# Substitutions in a minibinder against D-ribose pyranase

The target is a bacterial D-ribose pyranase.

Target sequence: MRLPSVIEDIVRLIGHGKAMQLVAEFGGQDLRIPKTDQSDTWAAIEEVIGAEAMKILAAEYGGTEPVYIAMCFKAMKADRNRRMITRYDSLIKEGHTGRGAVSVIVREFRPISYRQVETIINAPTPGPSAMIEQAQLF

Starting binder sequence: SGEAEEIRREEEELIALVKEDIDNGLELFRQVLESTKDPEKRSEAFIEFIYVVYLWEKQWAAKAKERGWSPEFTRKFNAVIEEAMRRLEELQAQ

Predicted complex (target, then binder):
């Protein structure tokens, strides 16, 4: 049996927005929250969530044991796909050909194949409920 | 006045869309919580839901800045998100 993710507690401490900024930047890693503002790690986290949230986080989790930062793989993949669709439309407006735009995106979003990019950009842009549905596992 | 009316209509339509999407998402989340007692799956669903809302908020903030939507709309949108978070926490506590 696995205990609830520490991210749920962090959401309560600093709000869902700041907590999700941590997930976006540090997801998938064990993060040692520094106790004092003298470290590079403090600066890195503070840059992401701001000084107020950093102080609150350090007060609760500053110390010796790392905390696991959850990885929202499904939501991040859906967002990456949305960003690719947006990028494709922008490149077309700039005058790129369809194949040229895909080639640019393959390099920008690597590792990914040309065929995978084609599949993604031909799909409709997902809205919030579609992204939530994609994020759920059954 | 015609332009202002069009902007207000667009704002109202978007609020209704946001509410509908949030309601659908909360219902899916509730179904996940009913279907499993696995703490890992429940935690994953909770965190993924919040992350999607966060992404939605970011997209919205950028669009609102570009479109020049009213402060009243921003307050309404924030109220919808705050209520969604409250309902989500209630569901998880069950």
């Amino acid at each position: 049996m696995r205990l609830p993710s520490v991210i749920e507690d962090i959401v309560r401490l600093i709000g869902h927005g700041k907590a999700m900024q941590l997930v976006a930047e540090f997801g998938g890693q064990d993060l040692r929250i520094p106790k004092t503002d003298q470290s590079d790690t403090w600066a890195a986290i503070e840059e992401v969530i701001g000084a107020e949230a950093m102080k609150i986080l350090a007060a609760e989790y500053g110390g010796t044991e790392p905390v696991y930062i959850a990885m929202c793989f499904k939501a991040m993949k859906a967002d990456r796909n949305r960003r690719m669709i947006t990028r494709y439309d922008s490149l077309i407006k700039e005058g790129h050909t369809g194949r040229g735009a895909v080639s640019v995106i393959v390099r920008e979003f690597r590792p990914i194949s040309y065929r995978q990019v084609e599949t993604i950009i031909n799909a409709p842009t997902p809205g919030p409920s579609a992204m939530i549905e994609q994020a759920q596992l059954f | 006045s015609g332009e202002a009316e069009e902007i207000r209509r667009e704002e109202e339509e978007l609020i209704a869309l946001v509410k509908e999407d949030i309601d659908n998402g909360l219902e899916l989340f509730r179904q996940v919580l009913e279907s499993t007692k696995d703490p890992e799956k429940r935690s994953e669903a909770f965190i993924e839901f919040i992350y999607v809302v966060y992404l939605w908020e970011k997209q919205w903030a950028a669009k609102a800045k570009e479109r020049g939507w009213s402060p009243e709309f921003t307050r309404k949108f924030n109220a919808v998100i705050e209520e969604a978070m409250r309902r989500l926490e209630e569901l998880q506590a069950q």

None of these binders has been made or assayed, so all structures and outcomes are computed predictions.

## Trial 1: S35K

Binder Ser35, in helix 1, has no lasting contact with the target. The model says S35K strengthens the interface relative to the starting design. Lys35 makes no persistent contact either, so the contacts do not explain the gain. This variant becomes the reference, the best design so far, on which further substitutions are made and judged.

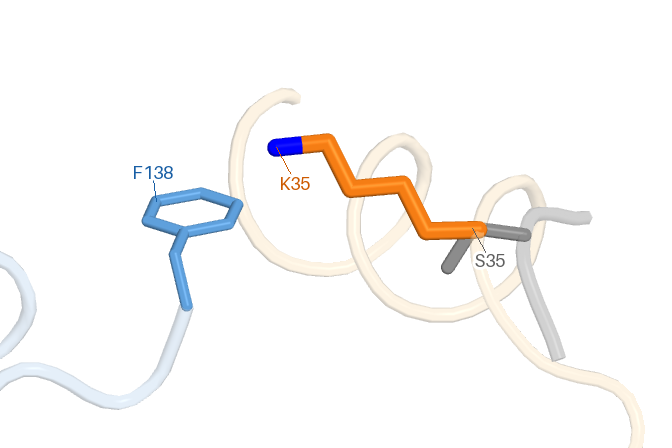
S35K near target Phe138, with the old side chain in gray, the new one in orange and the target in blue. Throughout, dashed lines are the polar contacts of just the one model drawn; the text follows the consensus of the predictions, so the two can differ.

## Trial 2: E44R and Q92L

Binder Gln92, in helix 3, hydrogen bonds to target Glu8, while Glu44, in helix 2, has no regular partner in the reference. The E44R/Q92L variant shows far poorer predicted binding and is dropped. It cannot be placed reliably on the target. Leucine cannot keep the hydrogen bond, and Arg44 might repel target Lys74, which pairs with Glu44 in the starting design. Either could be responsible.

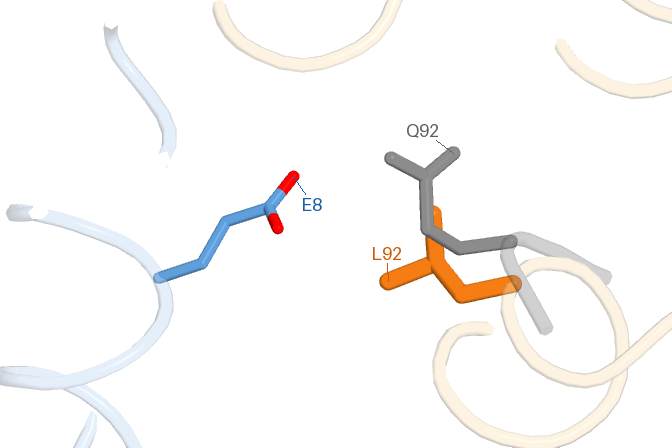
Q92L beside target Glu8, with the variant overlaid on the reference pose.

## Trial 3: Y51F and E89I

The binder is altered by Y51F and E89I. Its Tyr51, in helix 2, nestles among target Met20, Val23, Ala24, Cys72, Ala75 and Met76, while Glu89, in helix 3, does not engage the target. The predicted grip stays about as it was, and the reference stands.

Phe51 keeps the same neighbors, suggesting that this largely nonpolar pocket needs the ring more than the hydroxyl. Ile89 finds no partner, and binder Glu57 loses contact with target His16.

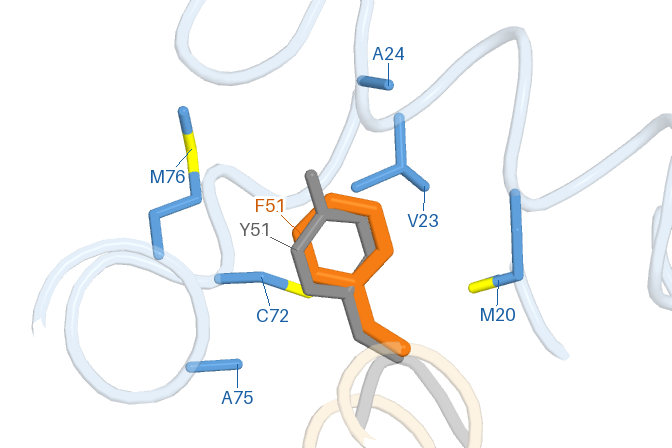
Y51F among target Met20, Val23, Ala24, Cys72, Ala75 and Met76.

## Trial 4: E48R

Binder Glu48, in helix 2, lies against target Cys72, Lys74 and Leu137 and hydrogen bonds to the backbone of Phe73, Lys74 and Ala75. If the binder undergoes E48R, the complex is expected to form far less readily. No dependable binding mode emerges, and Glu48 stays. A carboxylate suits backbone NH groups, whereas arginine probably fails because it is longer, positively charged and unable to accept their hydrogen bonds.

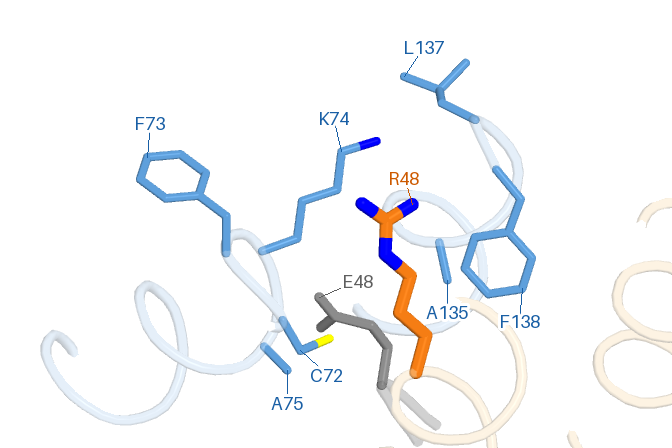
E48R with target Cys72, Phe73, Lys74, Ala75 and Leu137.

## Trial 5: L28E and F46I

Binder Leu28, in helix 1, touches target Glu133, and binder Phe46, in helix 2, rests on target Glu8. The predicted effect of L28E with F46I on binding is strongly negative, and neither is kept. The modelled complex is too uncertain to assign contacts. Repulsion between the new Glu28 and target Glu133 is plausible, although the branched Ile46 may also contribute.

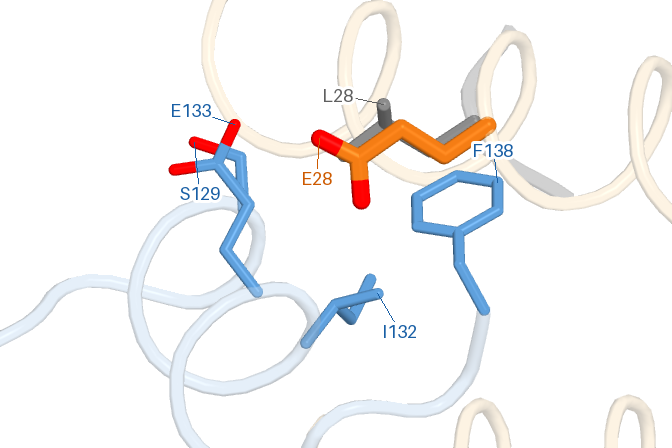
L28E overlaid on the reference pose, with target Ser129, Ile132, Glu133 and Phe138.

## Trial 6: I50W and W56M

In binder helix 2, Ile50 contacts target Met20, and Trp56 lies on target Gly127 and Pro128. According to the model, I50W with W56M weakens the interface, so the reference is retained.

Trp50 reaches target His16 as well as Met20, but Met56 only grazes target Pro128 and Ile132. Binder Leu55 gains target Met131, while binder Phe49 and Val52 lose Ile132 and Pro128, respectively. Added bulk at 50 or the missing ring at 56 may disturb the fit along the helix.

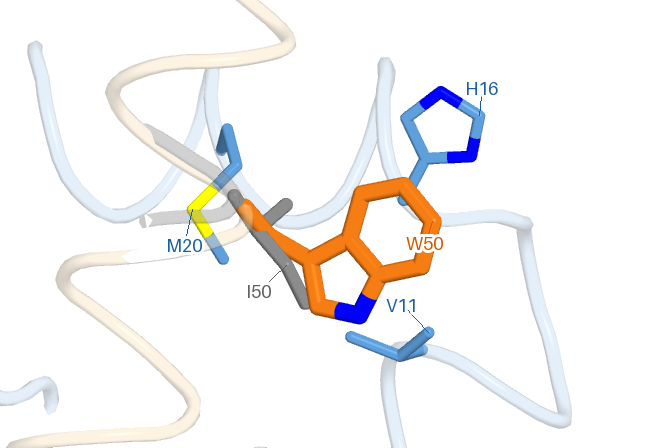
I50W with target Val11, His16 and Met20.

## Trial 7: G25A

Binder Gly25, in helix 1, just brushes target Ser129 and Ile132. The G25A variant shows essentially unchanged predicted binding and is not adopted. Ala25 sits against target Pro128 and Ser129, so there seems to be room for a methyl group beside this loop, but little benefit from it.

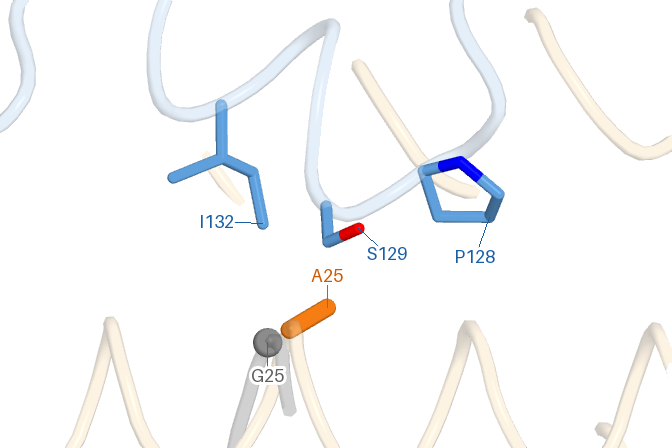
G25A with target Pro128, Ser129 and Ile132.

## Trial 8: D21K and E48Q

The binder is altered by D21K and E48Q. Its Asp21, in helix 1, touches target Gly127 and Pro128 and hydrogen bonds to Ser129, while its Glu48 holds the target backbone from Phe73 to Ala75. The computed grip remains about the same, and neither substitution is carried forward.

The binder shifts, however. Lys21 hydrogen bonds to the backbone of target Gln136 and touches Leu137, and Gln48 bonds to target Ser129 and touches Met131. Binder Leu14 and Leu28 gain contacts as Tyr51 loses some. The new arrangement may compensate for the lost Glu48 bonds.

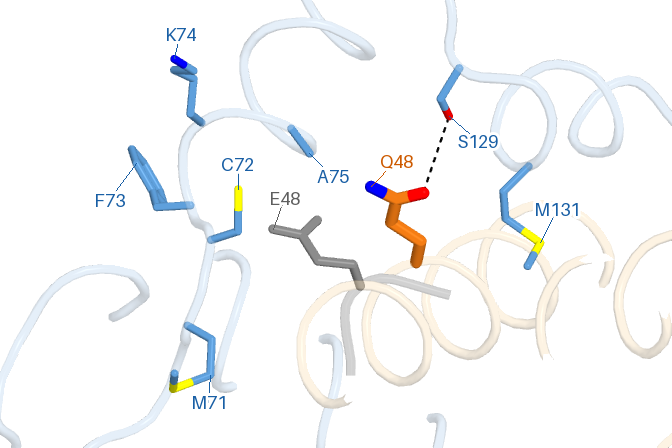
E48Q with target Met71 through Ala75, Ser129 and Met131.

## Trial 9: L28M and M85G

Binder Leu28 contacts target Glu133, and binder Met85, in helix 3, leans on target His16. With L28M and M85G, the complex is predicted to form less readily, and the pair is discarded.

Met28 adds target Ser129 and Ile132, and binder Gln59 gains a hydrogen bond to target Arg82. Target His16, however, loses both the Met85 side chain and its bond to binder Glu57. That loss, along with glycine's low helix propensity, is a likely cause, though M85G is not tried alone.

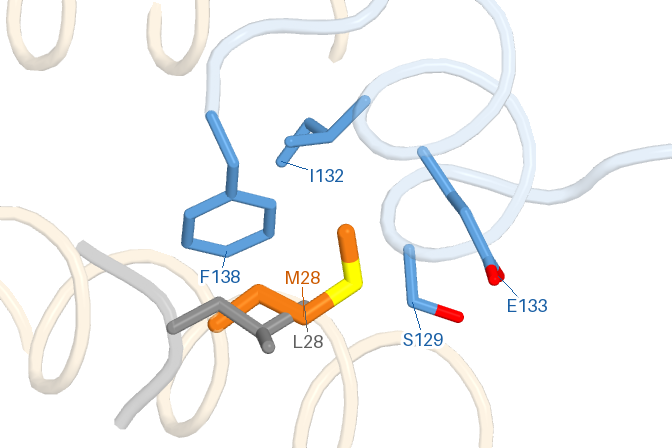
L28M with target Ser129, Ile132, Glu133 and Phe138.

## Trial 10: Q59I

Binder Gln59, in helix 2, rests against target Arg82. The modelled effect of Q59I on binding is roughly neutral, so Gln59 stays. Ile59 also touches Arg82, suggesting that this contact needs no polar group. Changes elsewhere may cancel out: binder Asp21 adds hydrogen bonding to target Ser129, for example, while binder Ser43 loses its bond to target Glu8.

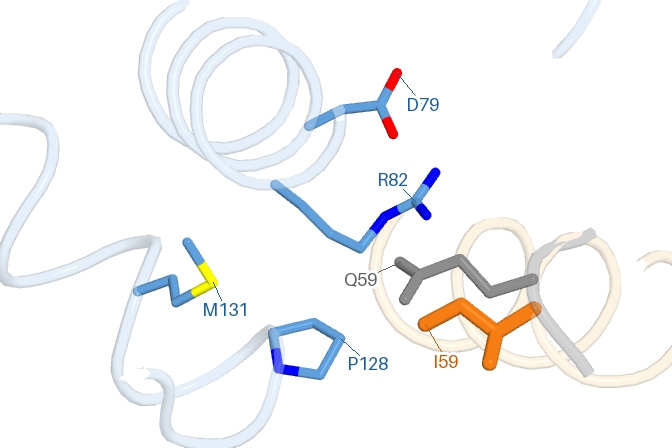
Q59I with target Asp79, Arg82, Pro128 and Met131.

## Trial 11: V32L

Binder Val32, in helix 1, touches target Phe138. The model says V32L leaves the interface about as strong as before, and the reference is unchanged. Leu32 meets the same ring, now joined by binder Phe29, while binder Val52 loses target Pro128. A slightly larger aliphatic side chain apparently offers no net advantage.

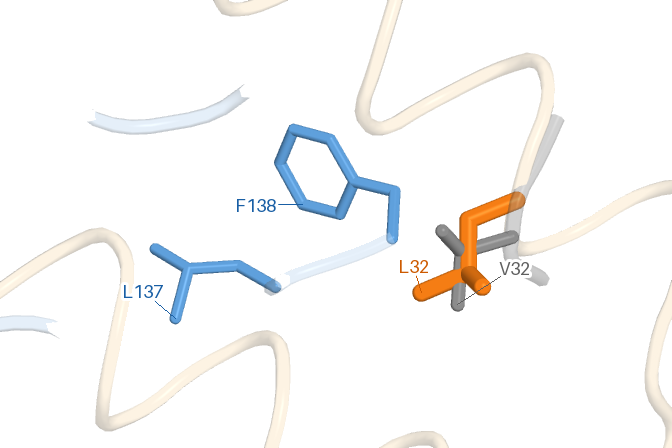
V32L with target Leu137 and Phe138.

## Trial 12: R42W and F46K

In binder helix 2, Arg42 has no consistent target partner, and Phe46 lies against target Glu8. The R42W/F46K variant shows better predicted binding and becomes the reference, with S35K retained.

Trp42 rests on target Arg2, and Lys46 keeps the contact with Glu8 while adding a salt bridge. Both make chemical sense, since an indole suits a neighboring arginine better than another cation does, and lysine complements a carboxylate. Their separate contributions are unknown.

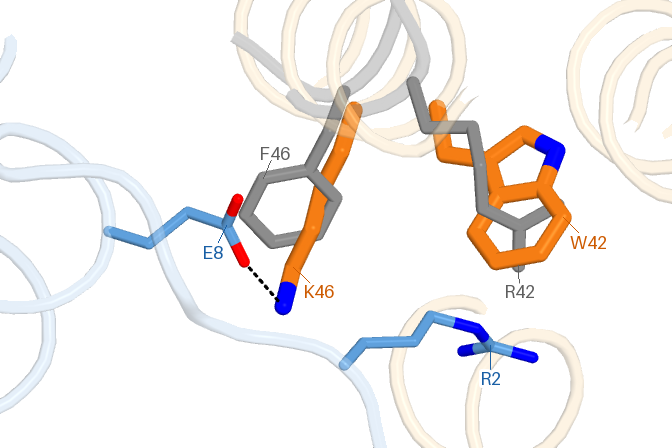
R42W and F46K with target Arg2 and Glu8.

## Trial 13: E44A and I47F

The binder is altered by E44A and I47F in helix 2, where Glu44 makes no sustained contact and Ile47 sits against target Ile7. Its predicted grip is thereby greatly loosened, and the reference stands. No trustworthy placement on the target results. Phenylalanine may be too bulky for the space beside Ile7, but removing the charge at 44 could matter too.

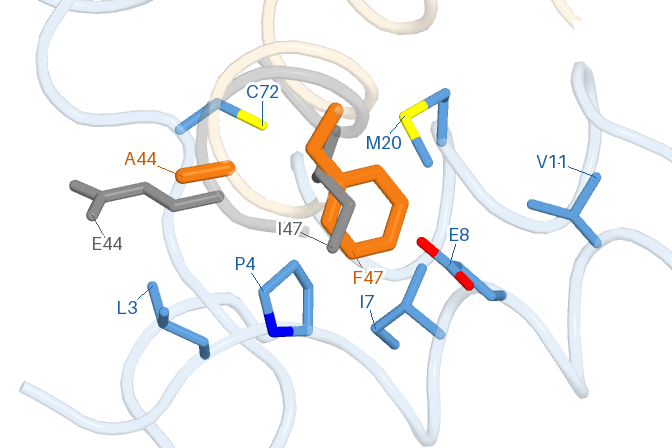
I47F and E44A with target residues including Ile7, Glu8, Val11, Met20 and Cys72.

## Trial 14: I47F and W56M

Binder Ile47 contacts target Ile7, and binder Trp56 contacts target Pro128. If the binder takes on I47F and W56M, the complex is expected to form far less readily, so both are set aside. The binding geometry is again unresolved. Sharing I47F with trial 13 makes crowding at 47 the leading explanation, although W56M also appears in the unfavorable pair of trial 6.

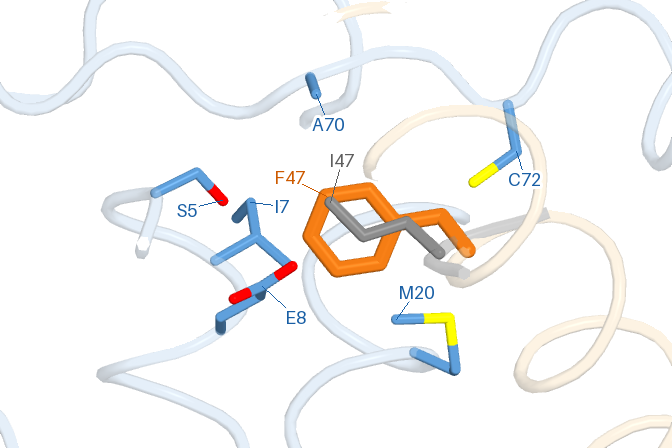
I47F with target Ser5, Ile7, Glu8, Met20, Ala70 and Cys72.

## Trial 15: Y54K

Binder Tyr54, in helix 2, lies across target Met20 and Gln21. The computed effect of Y54K on binding is strongly negative, and Tyr54 is kept. The binder adopts a different pose, in which Lys54 has no stable partner. A flexible, charged side chain probably cannot replace the broad ring face on this target helix.

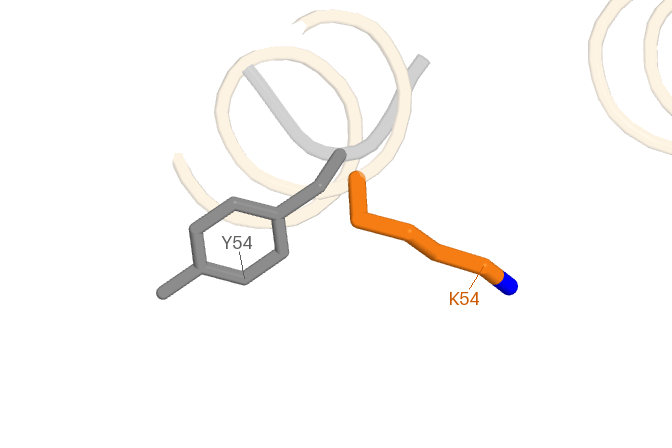
Y54K with the reference binder overlaid on the variant's pose, and no target residue near enough to draw.

## Trial 16: V32W

In the current reference, binder Val32 makes no lasting contact with the target. The model says V32W strengthens the interface, and the substitution is kept.

Trp32 reaches target Phe138, and the pose shifts. Binder Leu17 and Glu20 now engage target Ser129, while binder Asp21 gives up target Gly127 and its hydrogen bonds to Ser129 and gains Ala130. Since leucine is neutral here on the earlier reference, the gain may come from the larger aromatic surface, the accompanying shift, or both.

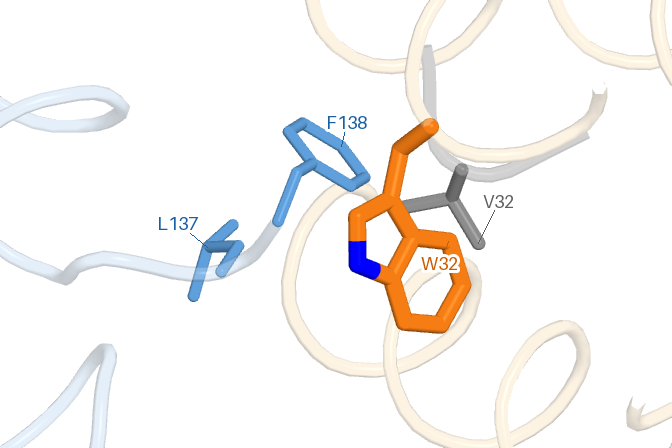
V32W with target Leu137 and Phe138.

## The best design and what the target wants

The trial 16 variant is the best overall. It carries V32W, S35K, R42W and F46K, and its predicted binding is far better than that of the starting design, with a confidently modelled interface.

Final binder sequence: SGEAEEIRREEEELIALVKEDIDNGLELFRQWLEKTKDPEKWSEAKIEFIYVVYLWEKQWAAKAKERGWSPEFTRKFNAVIEEAMRRLEELQAQ

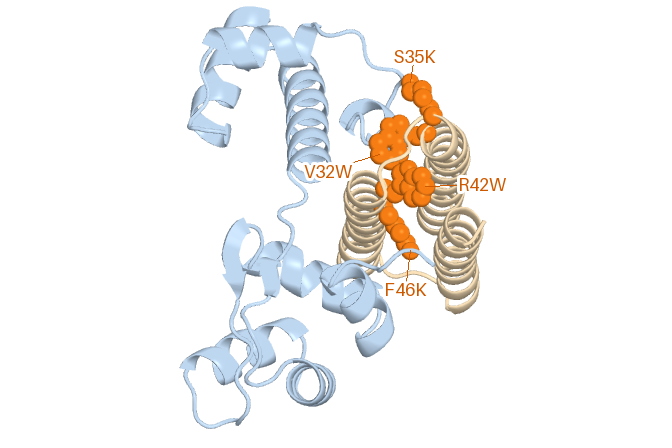
The final complex, with the target in pale blue, the binder in pale orange and the side chains that differ from the start as orange spheres.

The predictions favor an interface carried by binder helix 2. At its center, they favor isoleucine at 47 against target Ile7, glutamate at 48 on the target backbone from Phe73 to Ala75, tyrosine or phenylalanine in the pocket at 51, and tyrosine at 54 over target Met20 and Gln21.

Around that center, they favor binder Trp42 and Lys46 together, facing target Arg2 and Glu8, and binder Trp32 against target Phe138. Binder Lys35 helps for no evident reason. Binder Ile50, Trp56 and Met85 appear worth keeping, though the evidence comes from paired substitutions, while alanine at 25 and isoleucine at 59 make little difference.

The predictions most clearly disfavor arginine at binder position 48 and lysine at 54. With less certainty about the individual cause, they also argue against phenylalanine at 47, glutamate at 28, glycine at 85, and the combination of E44R with Q92L.